Student: The target is the bacterial tRNA threonylcarbamoyladenosine biosynthesis protein TsaE: MTKHTLTLHEDELEKIIALLDKNIQDRDVVVLLQGDLASGKTTLVQNYLKYNEIQSEVTSPTFCLQNVYDGDIYHYDVYNKTLEEFISLGLLEEFEKKGIHFVEWGDDTLVELLTSYGFDIIKIKIEKLENKRRYTIYA

The starting minibinder is: QEDEIEEMREEFKQQQKALRRFLRRRLKFSDEELEEFDKKYDEIFKEFENDPGEDSFRKYRRKRFEMLKELVEKRNQ

Tutor: Every structure and effect here comes from a prediction model, and no binding was measured.

Student: What does F22L, in the binder's first helix, do in the opening round?

Tutor: Predicted binding is essentially unchanged. The phenylalanine lies against the target's L83, T109, E112 and L113, and leucine reaches all but T109. The salt bridge to target E96 also passes from binder R58 to R62. A smaller hydrophobic side chain seems adequate at 22, but with no gain, the starting design remains the parent sequence.

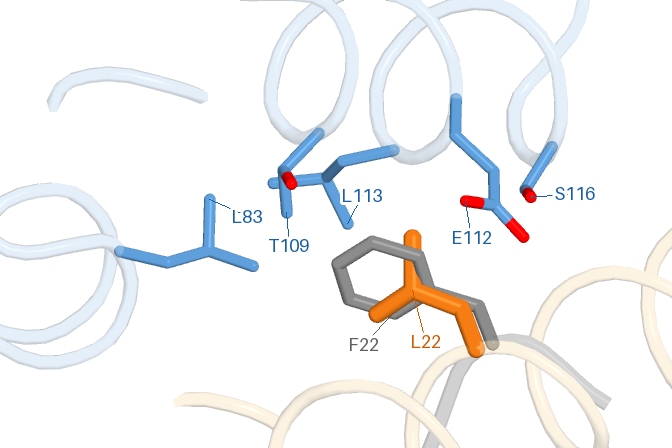
F22L beside target L83, T109, E112 and L113, with the old side chain gray, the new one orange and target residues blue. Each close-up shows one of several predicted models, with close polar atoms joined by dashes; the text follows the consensus of the predictions, so the two can differ.

Student: And R62K, in the third helix?

Tutor: That weakens predicted binding. The arginine only grazes the target's E93 and E96. Lysine rests against E96, but binder R58 loses its hydrogen bond to the E96 backbone. The charge is the same, so the cost may lie in disturbing that neighbor. R62 stays.

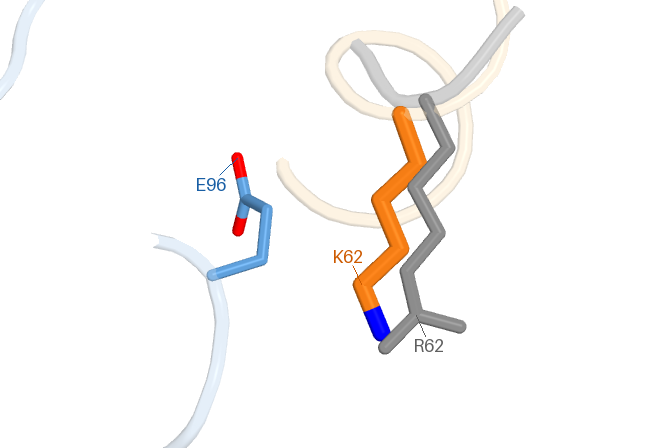
R62K with target E96.

Student: What about A18V, R25I and N76D together?

Tutor: Predicted binding is much weaker, and the model cannot place the binder reliably. In the parent sequence, A18 touches target S116, R25 forms a salt bridge with E112, and N76 sits at the fringe of E84 and S88. Removing a positive charge and adding a negative one could both hurt near these glutamates, but the effects cannot be separated. None of the replacements is kept.

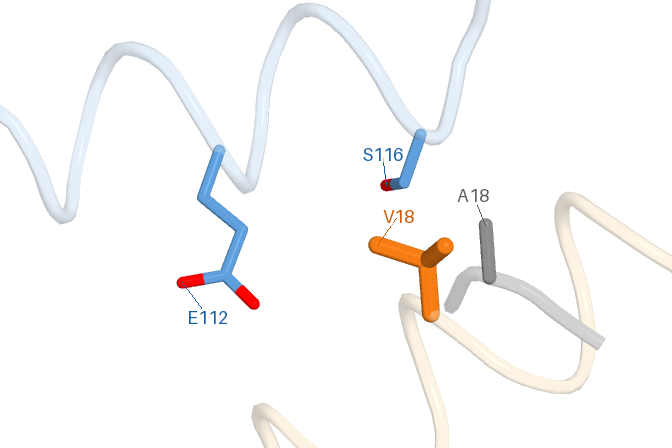
A18V near target E112 and S116.

Student: How does F22Y fare?

Tutor: It gives far weaker predicted binding, with no trustworthy structure of the complex. Tyrosine adds a hydroxyl to the ring that lies against target L83 and L113. Since leucine is tolerated here, I infer that this hydrophobic patch has little room for the extra polar group. F22 stays.

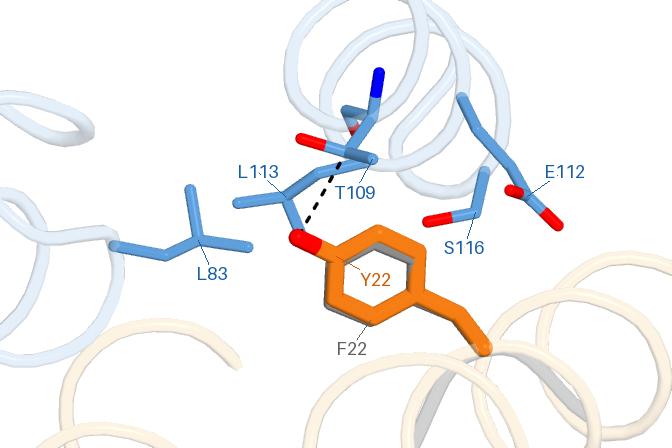
F22Y with target L83, T109, E112, L113 and S116.

Student: What happens with R75F, near the end of the third helix?

Tutor: Predicted binding drops sharply, and the binder's position becomes uncertain. R75 makes a salt bridge with the target's E84, which an uncharged ring cannot do. That is a plausible cause, though there are no reliable new contacts to check. The arginine is retained.

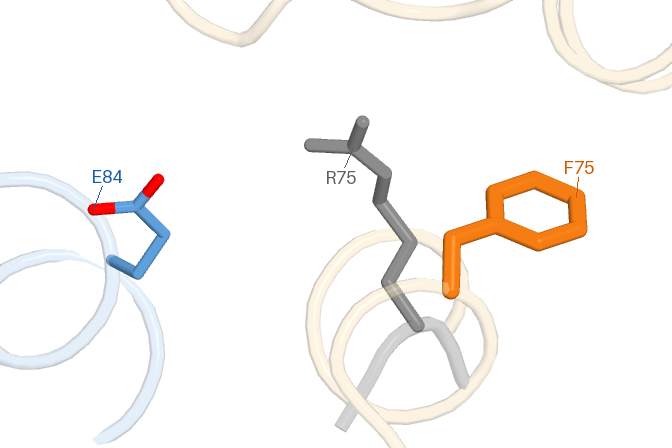
R75F with target E84.

Student: And K69M, in the same helix?

Tutor: Much weaker predicted binding results, again without a dependable placement. K69 lies against the target's S88. Methionine is similarly long and flexible but uncharged, so the positive charge may matter on this acidic surface. The S88 contact alone does not explain so large a loss. The parent sequence is still the starting design.

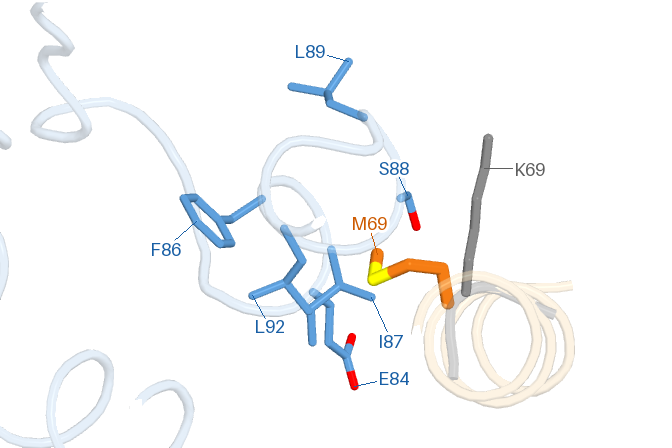
K69M, laid onto the earlier design's pose, near target E84, I87, S88 and L92.

Student: What does R26H do in the first helix?

Tutor: It strengthens predicted binding. Arginine rests on the target's T109 and forms a salt bridge with E112. Histidine keeps the T109 contact and hydrogen bonds to E112 instead. Perhaps the compact ring suits that spacing better than a long, mobile side chain. The R26H design becomes the parent sequence.

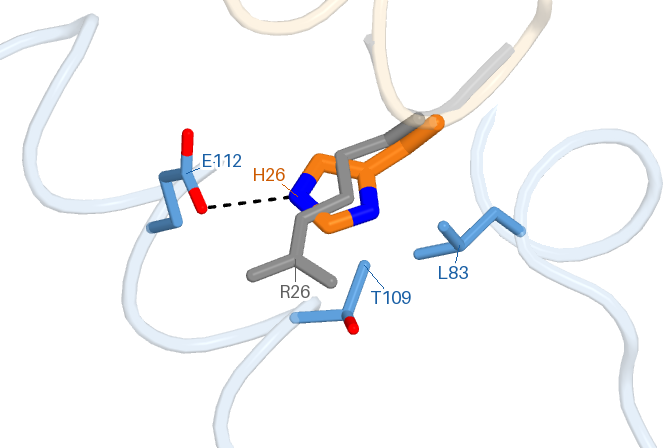
R26H with target L83, T109 and E112.

Student: The next round is F65L, in the middle of the third helix. What follows?

Tutor: Predicted binding is far stronger. Leucine touches the same target residues as phenylalanine: L92, E93, E96, Y117 and F119. The differences lie around it. Binder R61 gains a hydrogen bond to the backbone of target G118, E66 meets E93, and K69 reaches I87, while binder L27 leaves L83. The smaller side chain probably lets the helix settle more closely while still filling the hydrophobic site. F65L joins R26H in the parent sequence.

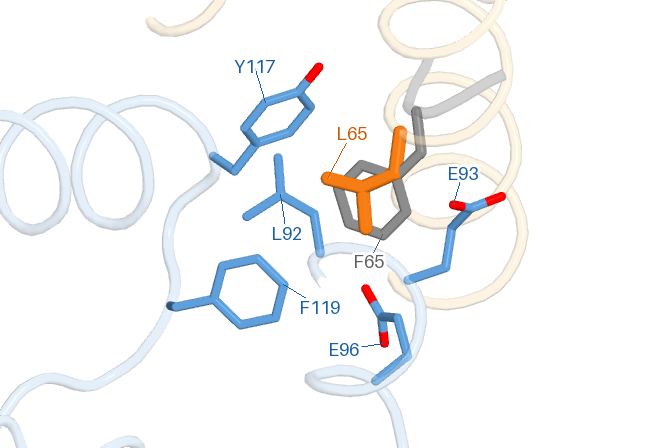
F65L among target L92, E93, E96, Y117 and F119.

Student: What about A18L?

Tutor: Predicted binding holds about level. Alanine and leucine both touch the target's S116, and the added bulk finds no new partner. A18 stays.

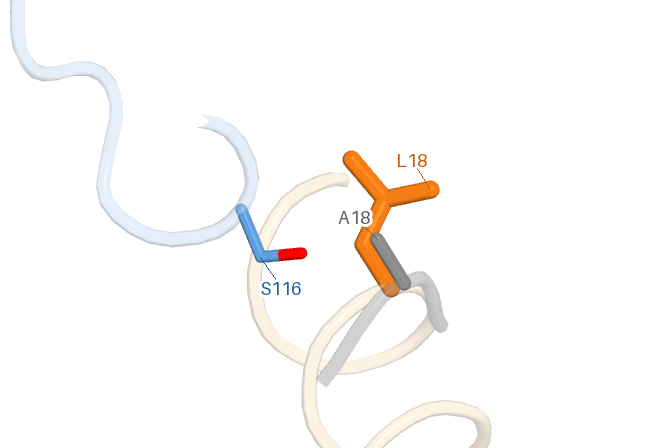
A18L with target S116.

Student: And V72A, in the third helix?

Tutor: There is a large fall in predicted binding. Valine packs against the target's E84 and I87, whereas alanine reaches only I87. Binder L27 also loses E84, and K69 loses I87. New contacts from binder E73 and N76 to target S88 do not compensate. Valine's methyl groups appear to fill space that supports the nearby packing, so it is kept.

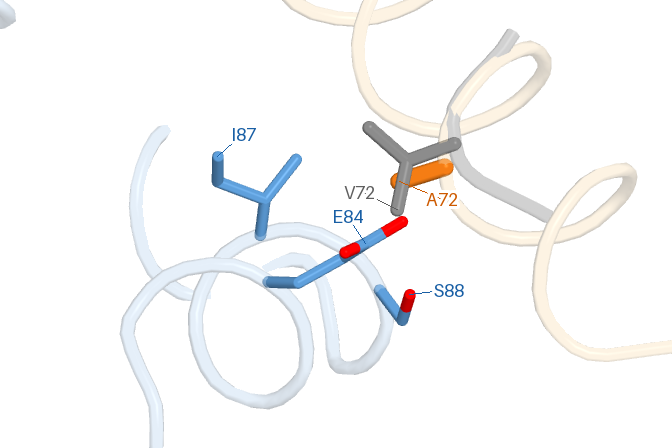
V72A with target E84, I87 and S88.

Student: How do L19G, E66L and L68M do as a set?

Tutor: Together they make predicted binding much weaker. Binder L19 covers the target's S116 and Y117, while glycine hardly reaches even S116. Leucine at 66 still touches target E93, without the clash of negative charges. Methionine at 68 keeps leucine's contacts with I87 and Y117 and adds L113. Binder L27 regains L83, but R64 loses a backbone hydrogen bond with Y117.

Glycine is a natural suspect, because it removes packing and tends to destabilize helices, but this round does not isolate it. The whole set is dropped.

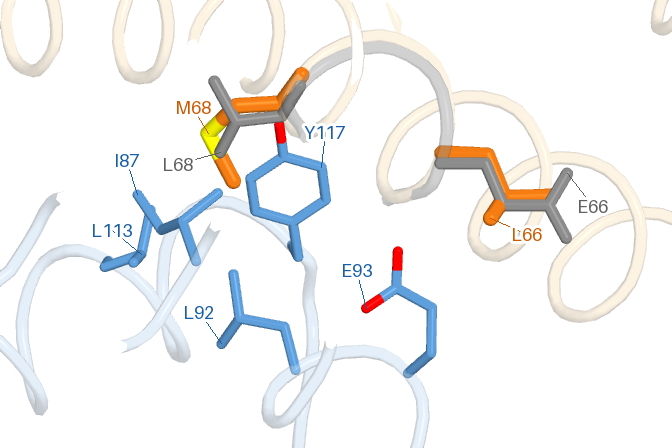
L68M and E66L near target I87, L92, E93, L113 and Y117.

Student: What does L65Y do?

Tutor: Predicted binding weakens greatly. Tyrosine hydrogen bonds to the target backbone at I87 and G90 and lies against G90, L92 and E93, giving up leucine's contacts with E96, Y117 and F119. Binder Q15 and R61 also lose interactions with Y117, and L27 loses E84. The new hydrogen bonds seem a poor trade for that packing. Leucine outperforms both aromatic residues tried here, which suggests a site of limited size, and it stays.

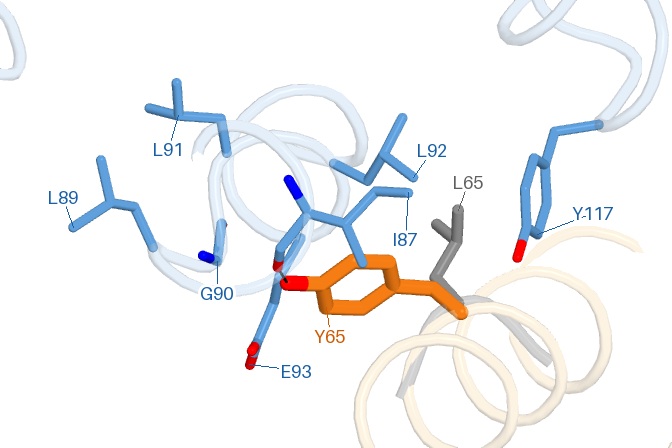
L65Y with target I87, G90, L92, E93 and Y117.

Student: And A18S?

Tutor: It makes no real difference to predicted binding. Serine touches the target's S116 just as alanine does, so this spot seems to accept a small polar group too. The parent sequence is unchanged.

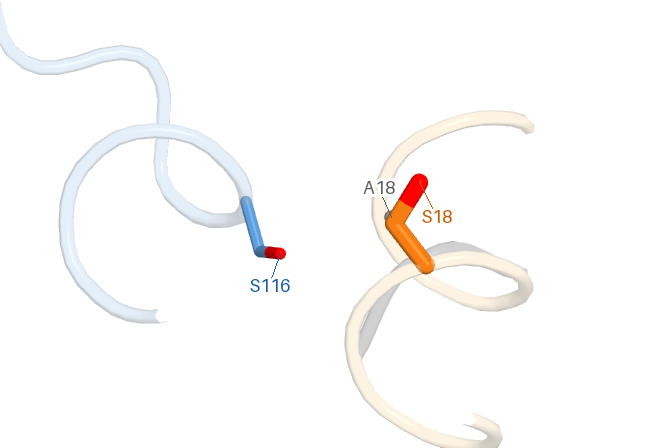
A18S with target S116.

Student: What comes of combining L19I, K69R and E73I?

Tutor: Predicted binding is stronger. Isoleucine at 19 preserves the packing on target S116 and Y117. Arginine at 69 keeps lysine's contacts with I87 and S88, leaves G90, and forms a salt bridge with E93. Isoleucine at 73 packs against S88, which the glutamate only brushed. Meanwhile, binder E66 no longer has its charge close to E93, and L65 loses contact with E96.

Better charge pairing and added packing could both contribute, though no single replacement can be credited. All three enter the parent sequence.

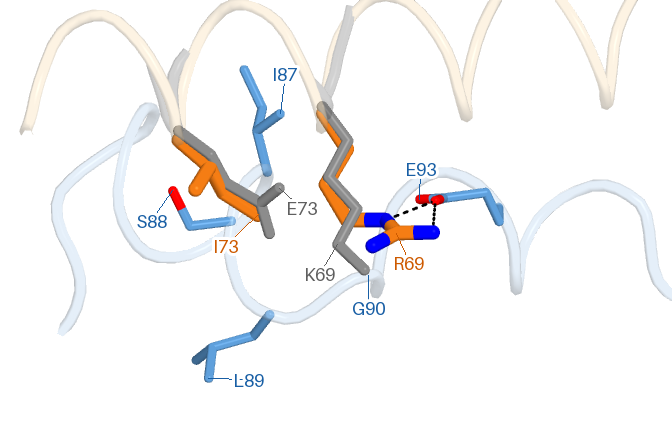
K69R and E73I with target I87, S88, G90 and E93.

Student: What does A18L do on this parent sequence?

Tutor: Once more, predicted binding is about the same. Leucine, like alanine, meets only the target's S116, so the changes elsewhere have apparently opened no use for its bulk. Alanine remains.

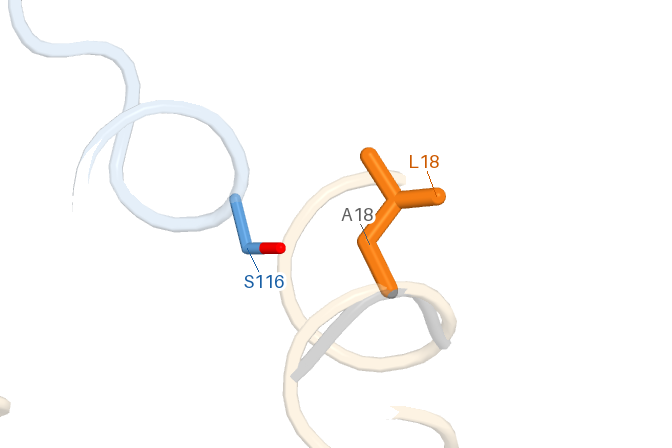
A18L beside target S116.

Student: And L68D, in the third helix?

Tutor: Weaker predicted binding follows. Leucine packs between the target's I87 and Y117, while aspartate hydrogen bonds to Y117 and loses I87. Binder L65 regains E96, but Q15 loses Y117, and R58 loses its salt bridges with D28 and E96. Placing a charge against hydrophobic side chains probably costs more than the hydrogen bond returns. L68 is retained.

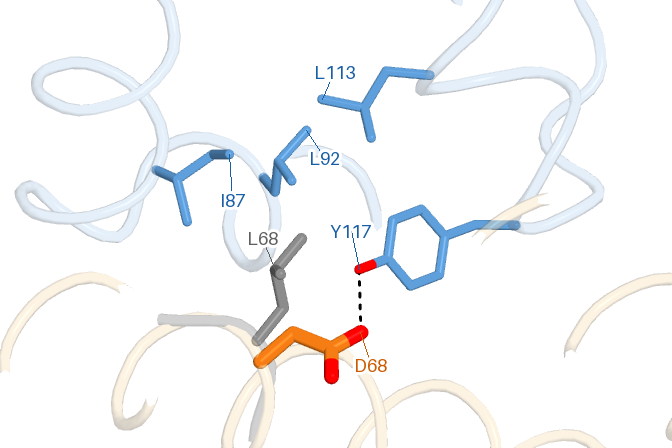
L68D with target I87, L92, L113 and Y117.

Student: Which design is best overall?

Tutor: The one carrying L19I, R26H, F65L, K69R and E73I. Its predicted binding is far stronger than the starting design's, and its interface is modelled with confidence.

Its sequence is: QEDEIEEMREEFKQQQKAIRRFLRRHLKFSDEELEEFDKKYDEIFKEFENDPGEDSFRKYRRKRLEMLRELVIKRNQ

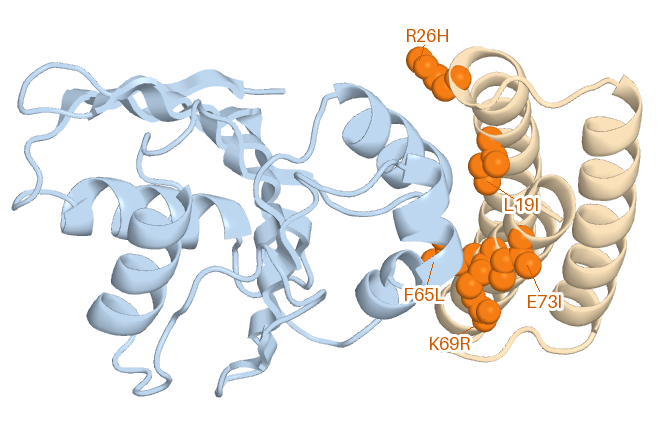
The whole final complex, with the target pale blue, the binder pale orange and side chains that differ from the start shown as orange spheres.

Student: So what does this target want from a binder?

Tutor: The predictions favor well-sized hydrophobic side chains from the first and third helices, bordered by partners for the target's acidic residues. Leucine suits binder position 65, against target L92, Y117 and F119. Leucine at 68 and valine at 72 cover I87, isoleucine or leucine at 19 covers Y117, and phenylalanine or leucine at 22 meets L83 and L113.

Around that core, the favored design pairs binder H26 with target E112, R58 and R61 with E96, R69 with E93, and R75 with E84. Arginine is preferred to lysine at 62, while position 18 accepts alanine, serine or leucine.

The predictions argue against tyrosine at 22, aromatic rings at 65, aspartate at 68, shrinking 72 to alanine, and swapping the positive residues at 69 or 75 for hydrophobic ones. At 65 and 68, a new hydrogen bond does not make up for lost packing.